Side-chain replacements in a minibinder against an SCO family protein

The starting design is a 73-residue minibinder that lays its second and third helices against a largely helical surface of an SCO family protein from Nocardiopsaceae. All structures and binding outcomes here are computed, not measured.

Target sequence: MRITMPLAGGLALLAALTACSGPGSQPGDDSPYTGTEIDGAFTLPSITFTDNKGEDYDLKADSEGVTTAVFFGFTNCPDICPTTMADMAQAVDKLDADQRERFKVVFVTADPDRDDPKLLDMWLSSFNPDFTGLTGSIDDTDKAASDLGISVERPEDREGDYQVGHGSQTLVFSPEGESELMWNYGTEPDAIADDLKLLLKEDDAQ

Starting binder: SYDHEKPINEAREYLKGQPLLLEILEQIVSYQRRELAQIKDEDDDERYEKNLSKHLKRFRAFAKGKYEKLLAQ

A model of the two together, with the target as the first chain:
Amino acid sequence: MRITMPLAGGLALLAALTACSGPGSQPGDDSPYTGTEIDGAFTLPSITFTDNKGEDYDLKADSEGVTTAVFFGFTNCPDICPTTMADMAQAVDKLDADQRERFKVVFVTADPDRDDPKLLDMWLSSFNPDFTGLTGSIDDTDKAASDLGISVERPEDREGDYQVGHGSQTLVFSPEGESELMWNYGTEPDAIADDLKLLLKEDDAQ
Amino acid sequence: SYDHEKPINEAREYLKGQPLLLEILEQIVSYQRRELAQIKDEDDDERYEKNLSKHLKRFRAFAKGKYEKLLAQ
Repeated sequence: MRITMPLAGGLALLAALTACSGPGSQPGDDSPYTGTEIDGAFTLPSITFTDNKGEDYDLKADSEGVTTAVFFGFTNCPDICPTTMADMAQAVDKLDADQRERFKVVFVTADPDRDDPKLLDMWLSSFNPDFTGLTGSIDDTDKAASDLGISVERPEDREGDYQVGHGSQTLVFSPEGESELMWNYGTEPDAIADDLKLLLKEDDAQ
Repeated sequence: SYDHEKPINEAREYLKGQPLLLEILEQIVSYQRRELAQIKDEDDDERYEKNLSKHLKRFRAFAKGKYEKLLAQ
């Protein structure tokens, strides 16, 4: 039983495996990205929302063909959401015109009871007029968040002044709707822009 | 005893004429002050200054960018 484990060879193998499985086998410092590489962890779901212009927007189909950053927030969020959108606006401003045409920012409200299309349009346009805002049913919103590994917590009583808990990460999807990167809250605009330039440059390669 | 208002006032200047963004700035400042006021440690001044500076630095840079784009038009 215990002797059937070849400990002498196993110890050398374990030490070698530990050394070999160190920094070289882990994502992080060796990545060219500041964001976390999450290739294939998530796929954009086929869930239809109403966008900030009052049009239907299927999160998968209407994001196809462009690199898409998705963030869950709400307009009454006191800090994280406006700070994230300001950072994103600064990052987008560092892209050239061709890069901006190949990239889309999608803000999904976690608070559809208060965030209607006109409110989203007004609020997002303060940061950048090209940002897309999505609102829908609570059930569709929770389904999309769950599919993308983003937590959403709402109080039972949503009368008056209330807050919504939500994951603060931004997920980045390829033109095919497969996840590529994740940015944690607080990622600097220069780092976001550099990551995007690298992602879009790879799409330019033949 | 530093003027903790100086970076906030700089952002306010950049956002004059943009009432929604100015309201958002005030919301961020108010929220961060409430969060830091709940911290009991004696290092509160240094921590408060670092946290407030981090979040406001980004929003101030955004505000400056908006102002500069308006001047270029």

On helix 2, binder Leu20, Leu21 and Ile24 cover a mostly nonpolar patch that includes target Met122, Trp123 and Phe127, while Ile28, Tyr31 and Gln32 meet the target loop around Asp79. Helix 3 sets binder Phe59 and Phe62 against target Ala86 and reaches acidic target residues with Arg58 and Lys69. Each variant is made from the best design so far, called the working design, and compared with it.

The first variant is p.Arg58Tyr. Binder Arg58 forms salt bridges with target Asp87 and Glu188 and hydrogen bonds with Gln90 and the backbone of Gly186. Predicted affinity following this replacement, with the starting design as reference, decreases sharply. The variant cannot be placed reliably on the target, plausibly because a neutral ring cannot replace a positive charge between acidic side chains.

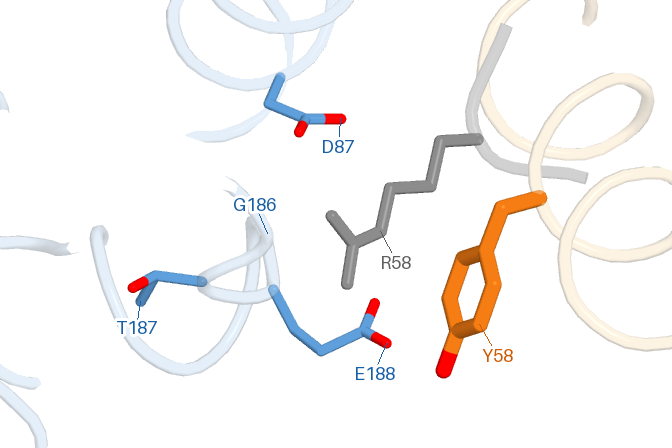
The p.Arg58Tyr variant laid onto the earlier pose, with the old side chain gray, the new one orange, and target Asp87, Gly186, Thr187 and Egu188 blue. Each close-up shows one of several predicted models, with close polar atoms joined by dashes; the text counts only contacts that most of the models share.

Next is p.His55Lys, on helix 3, where the histidine hydrogen bonds to target Asp79. Under this replacement, modelled affinity moves far upward, and Lys55 enters the working design. The lysine forms a salt bridge with target Asp79, lies against Thr83 and Tyr185, and hydrogen bonds to Tyr185. Binder Arg58 also gains contact with target Pro189 and loses its hydrogen bond to Gly186. A longer side chain with a dependable positive charge probably suits the aspartate better than histidine does.

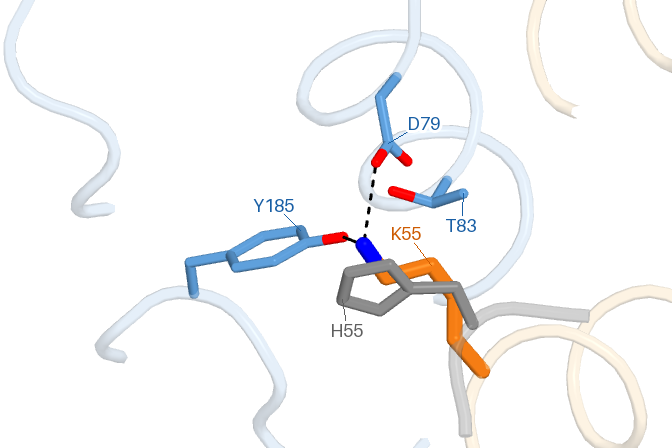
The p.His55Lys replacement beside target Asp79, Thr83 and Tyr185.

The replacement p.Leu36Ile alters a helix 2 residue that has no consistent contact with the target. Against the working design, predicted binding is about equivalent, so Leu36 stays. Isoleucine makes no lasting contact either, which fits a conservative swap outside the interface.

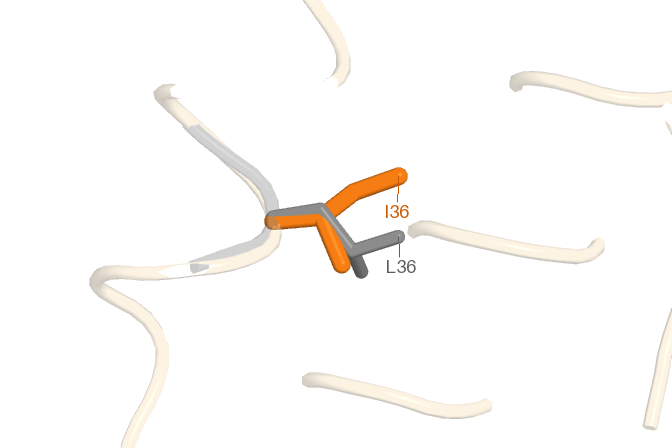
The p.Leu36Ile replacement, with no target residue near enough to draw.

In p.Phe62Val, the binder ring being replaced rests against target Ala86, Ala89, Gln90 and Phe127. Should the binder carry valine here, its affinity is expected to fall steeply. No trustworthy bound arrangement emerges. Small alanines leave room for a bulky partner, and valine is probably too short to fill it.

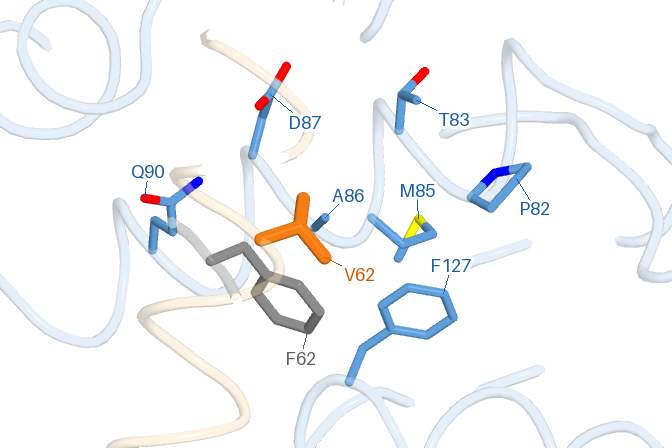
The p.Phe62Val variant overlaid on the earlier pose, near target Ala86, Gln90 and Phe127.

One turn back along helix 3, p.Phe59Asn replaces a ring that touches target Ala86. Computed affinity, relative to the working design, decreases greatly. The complex is too uncertain to assign new contacts, but a small polar amide would presumably be poor cover for an alanine methyl group.

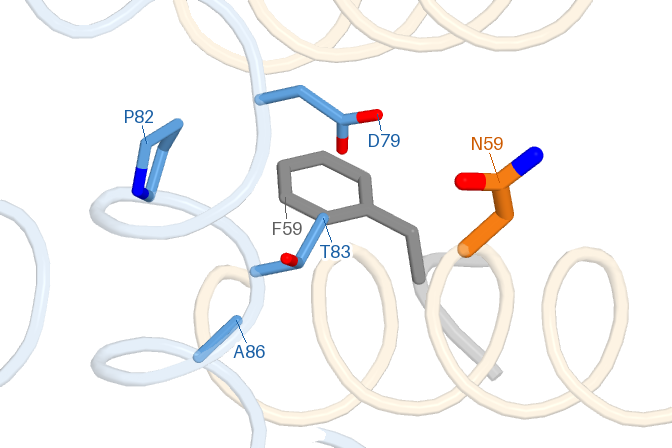
The p.Phe59Asn variant on the earlier pose, with target Asp79, Pro82, Thr83 and Ala86.

Another variant combines p.Lys55Arg and p.Lys66Leu. Binder Lys55 engages target Asp79, Thr83 and Tyr185, and binder Lys66 hydrogen bonds to the backbone of target Ser126 and Phe127. Under the pair, predicted affinity moves far downward, with no dependable placement of the binder. Leucine's side chain cannot donate hydrogen bonds, and arginine may fit poorly despite keeping the charge, but their effects cannot be separated.

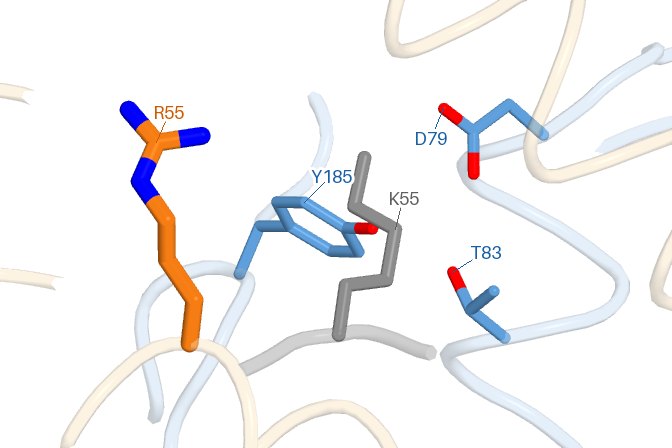
The p.Lys55Arg replacement overlaid on the earlier pose, beside target Asp79, Thr83 and Tyr185.

Now p.Leu36Ile is paired with p.Asp44Glu, on helix 3. Neither original residue keeps contact with the target. Against the working design, modelled binding is stronger, and both replacements are carried forward. The new side chains also stay off the interface, although binder Arg58 gains close contact with target Glu188. The contacts do not really explain the gain. Ile36 alone made little difference, so either Glu44 or the combination may be responsible.

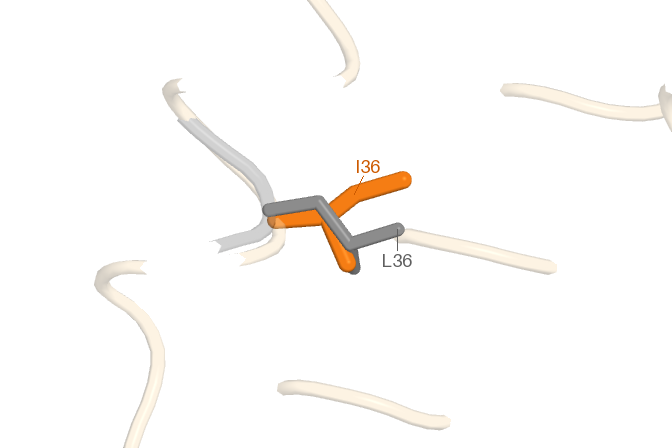
The p.Leu36Ile site in the paired variant, with no target residue within drawing distance.

With p.Phe62His, a different ring replaces the one lying against target Ala86, Ala89, Gln90 and Phe127, at a position that also has a backbone hydrogen bond to Gln90. Should the binder carry histidine here, its affinity is predicted to fall markedly. Its position on the target is unresolved. Histidine is smaller and more polar, which suggests that aromatic character alone is insufficient.

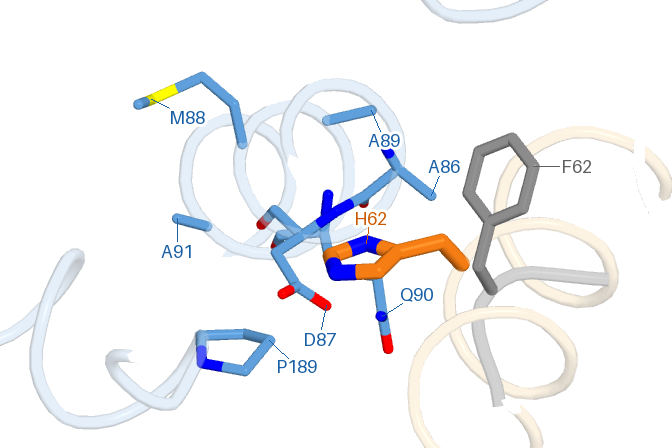
The p.Phe62His variant on the earlier pose, near target Ala86, Ala89 and Gln90.

On helix 2, p.Ile28Gln replaces a side chain that sits against target Asp79 and Pro82. Predicted affinity following the change decreases substantially from that of the working design. Gln28 still touches target Pro82 and adds a hydrogen bond to Thr83, but binder Gln27 loses its contact with target Pro78 and its hydrogen bond to the Cys77 backbone. The new bond apparently fails to repay the cost of putting a polar amide against the nonpolar proline ring.

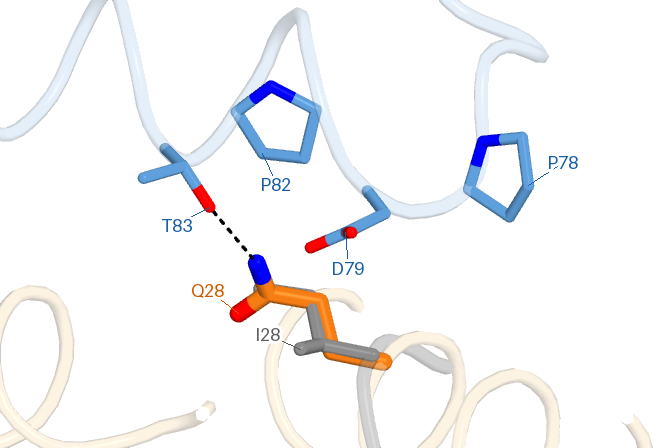
The p.Ile28Gln replacement with target Pro78, Asp79, Pro82 and Thr83.

The variant p.Phe62Leu puts an aliphatic side chain where the binder's ring meets target Ala86, Ala89, Gln90 and Phe127. Under this replacement, computed affinity moves steeply downward. No convincing complex is obtained. Leucine preserves hydrophobicity, so the site seems to depend on phenylalanine's size or flat shape as well.

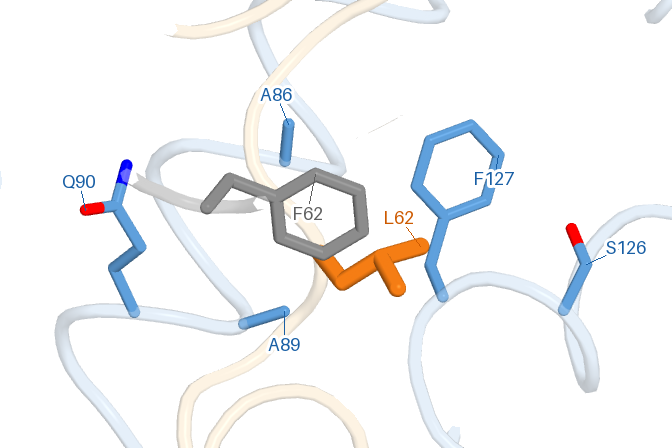
The p.Phe62Leu variant on the earlier pose, with target Ala86, Ala89, Gln90, Ser126 and Phe127.

Then p.Ile28Arg brings a positive charge to the position where isoleucine touches target Asp79 and Pro82. Compared with the working design, predicted binding is far weaker. The binding geometry is uncertain, so no salt bridge to the aspartate can be claimed. Together with the glutamine result, this points to a preference for a compact nonpolar residue.

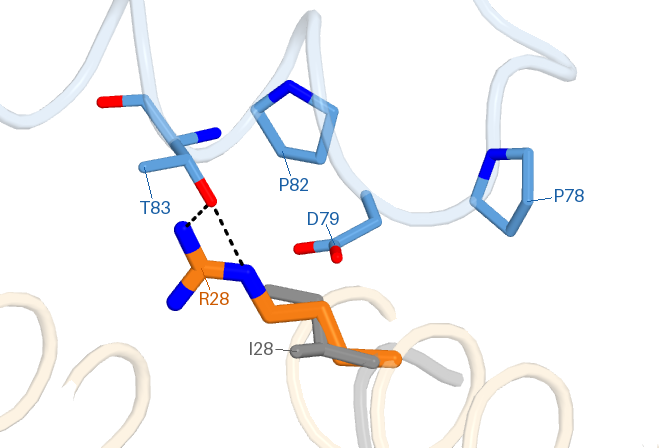
The p.Ile28Arg replacement near target Pro78, Asp79, Pro82 and Thr83.

Earlier in helix 2, p.Leu21His changes a residue nestled against target Ser126 and Phe127. Should the binder carry it, its modelled affinity will fall a long way. New contacts cannot be read reliably, but a rigid, polar imidazole probably matches the target's phenyl ring less well than leucine does.

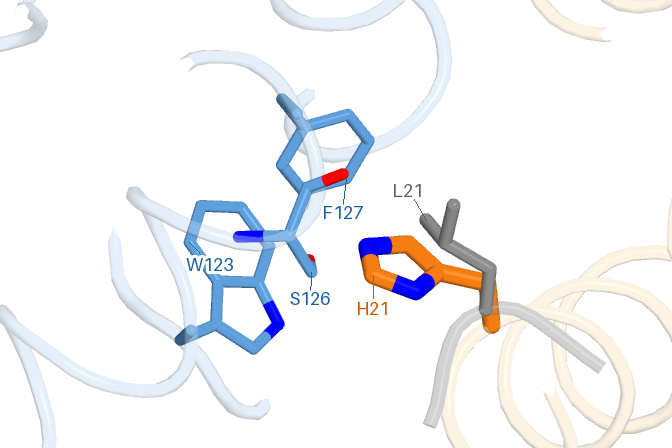
The p.Leu21His variant on the earlier pose, beside target Trp123, Ser126 and Phe127.

The combination of p.Phe59Asn and p.Phe62Tyr changes both binder rings over target Ala86, the second of which also reaches Ala89, Gln90 and Phe127. Expected affinity, with the working design as reference, decreases heavily, and the binder has no well-defined placement. Asn59 was already very unfavorable alone, so this says little about tyrosine at position 62.

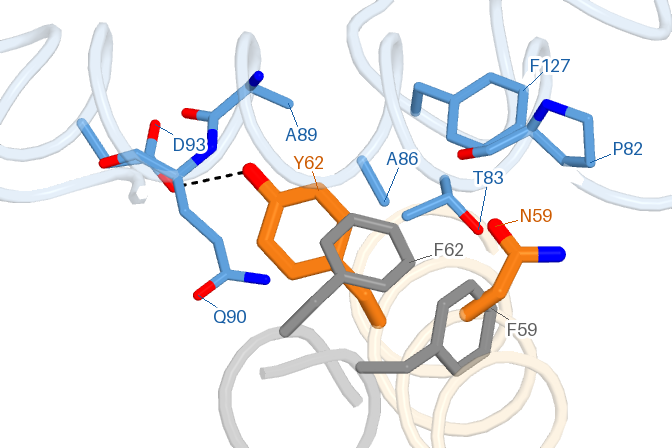
The p.Phe59Asn and p.Phe62Tyr replacements among target Pro82, Ala86, Gln90, Asp93 and Phe127.

In p.Leu21Phe, a larger hydrophobic residue replaces the leucine touching target Ser126 and Phe127. Under this change, predicted affinity moves sharply downward. The complex is again too doubtful to describe. Since polar and nonpolar rings fare alike here, shape is a likelier common explanation than polarity.

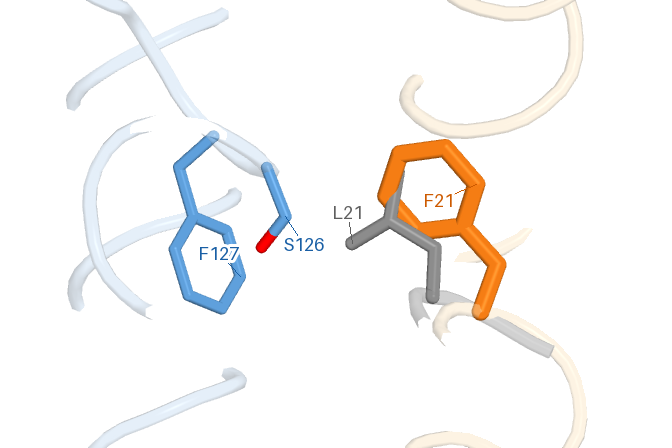
The p.Leu21Phe replacement next to target Ser126 and Phe127.

The next variant joins p.Arg58Ile with p.Lys66Val. Binder Arg58 pairs with target Asp87 and Glu188 and contacts Gln90 and Pro189, while binder Lys66 bonds to the target backbone at Ser126 and Phe127. Versus the working design, computed binding is much weaker, with no credible docked arrangement. Losing long, positively charged side chains is a plausible cause, though neither replacement is tested alone.

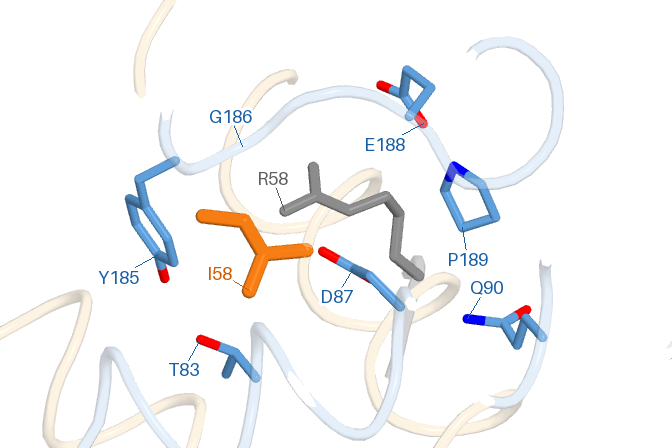
The p.Arg58Ile replacement on the earlier pose, near target Asp87, Gln90, Glu188 and Pro189.

The replacement p.Gln32Asn shortens a helix 2 side chain that hydrogen bonds to target Asp79. Should the binder carry it, its affinity is predicted to rise, so Asn32 joins the working design. Asparagine keeps the bond, and binder Ile28 gains contact with target Thr83. Meanwhile, binder Gln27 lets go of target Cys77 and Pro78, and binder Lys55 loses its hydrogen bond to target Tyr185. The shorter amide may let the helix settle more comfortably, though these mixed changes offer no clear explanation.

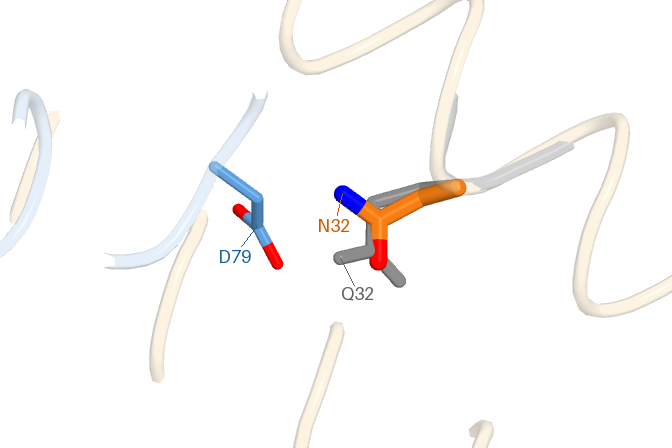
The p.Gln32Asn replacement beside target Asp79.

The best design overall carries p.Gln32Asn, p.Leu36Ile, p.Asp44Glu and p.His55Lys. Its predicted binding is far better than that of the start, and its interface is modelled with confidence.

Final binder: SYDHEKPINEAREYLKGQPLLLEILEQIVSYNRREIAQIKDEDEDERYEKNLSKKLKRFRAFAKGKYEKLLAQ

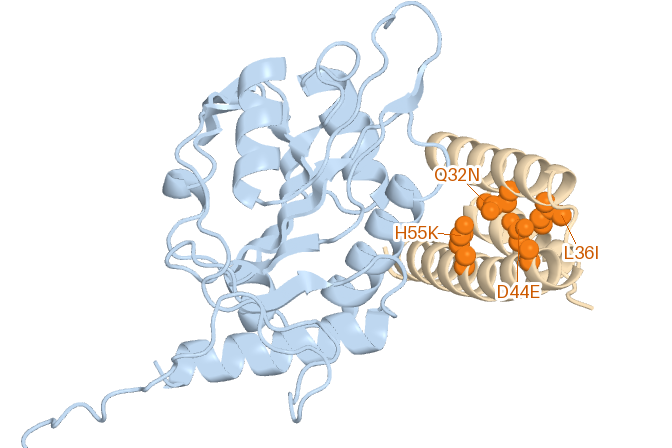
The whole final complex, with the target pale blue, the binder pale orange, and side chains that differ from the start as orange spheres.

For this target, the predictions favor a closely fitted nonpolar center. That means binder Phe59 and Phe62 over the target helix around Ala86, Ile28 against target Pro82, and Leu21 against target Phe127. Binder Leu20, Ile24 and Tyr31 extend this surface, but were not varied. Around it, the predictions favor lysine at 55 and a short amide at 32 for target Asp79, and arginine at 58 for target Asp87 and Glu188. Binder Lys66 bonds to the target backbone and Lys69 pairs with target Asp93, although no variant isolates either contribution.

The predictions argue against smaller residues at 62, a small polar residue at 59, polar or charged side chains at 28, rings at 21, and removing the charge at 58. Even a swap that preserves hydrophobicity can cost much of the predicted affinity, so the favored side chains match this surface in shape as well as chemistry.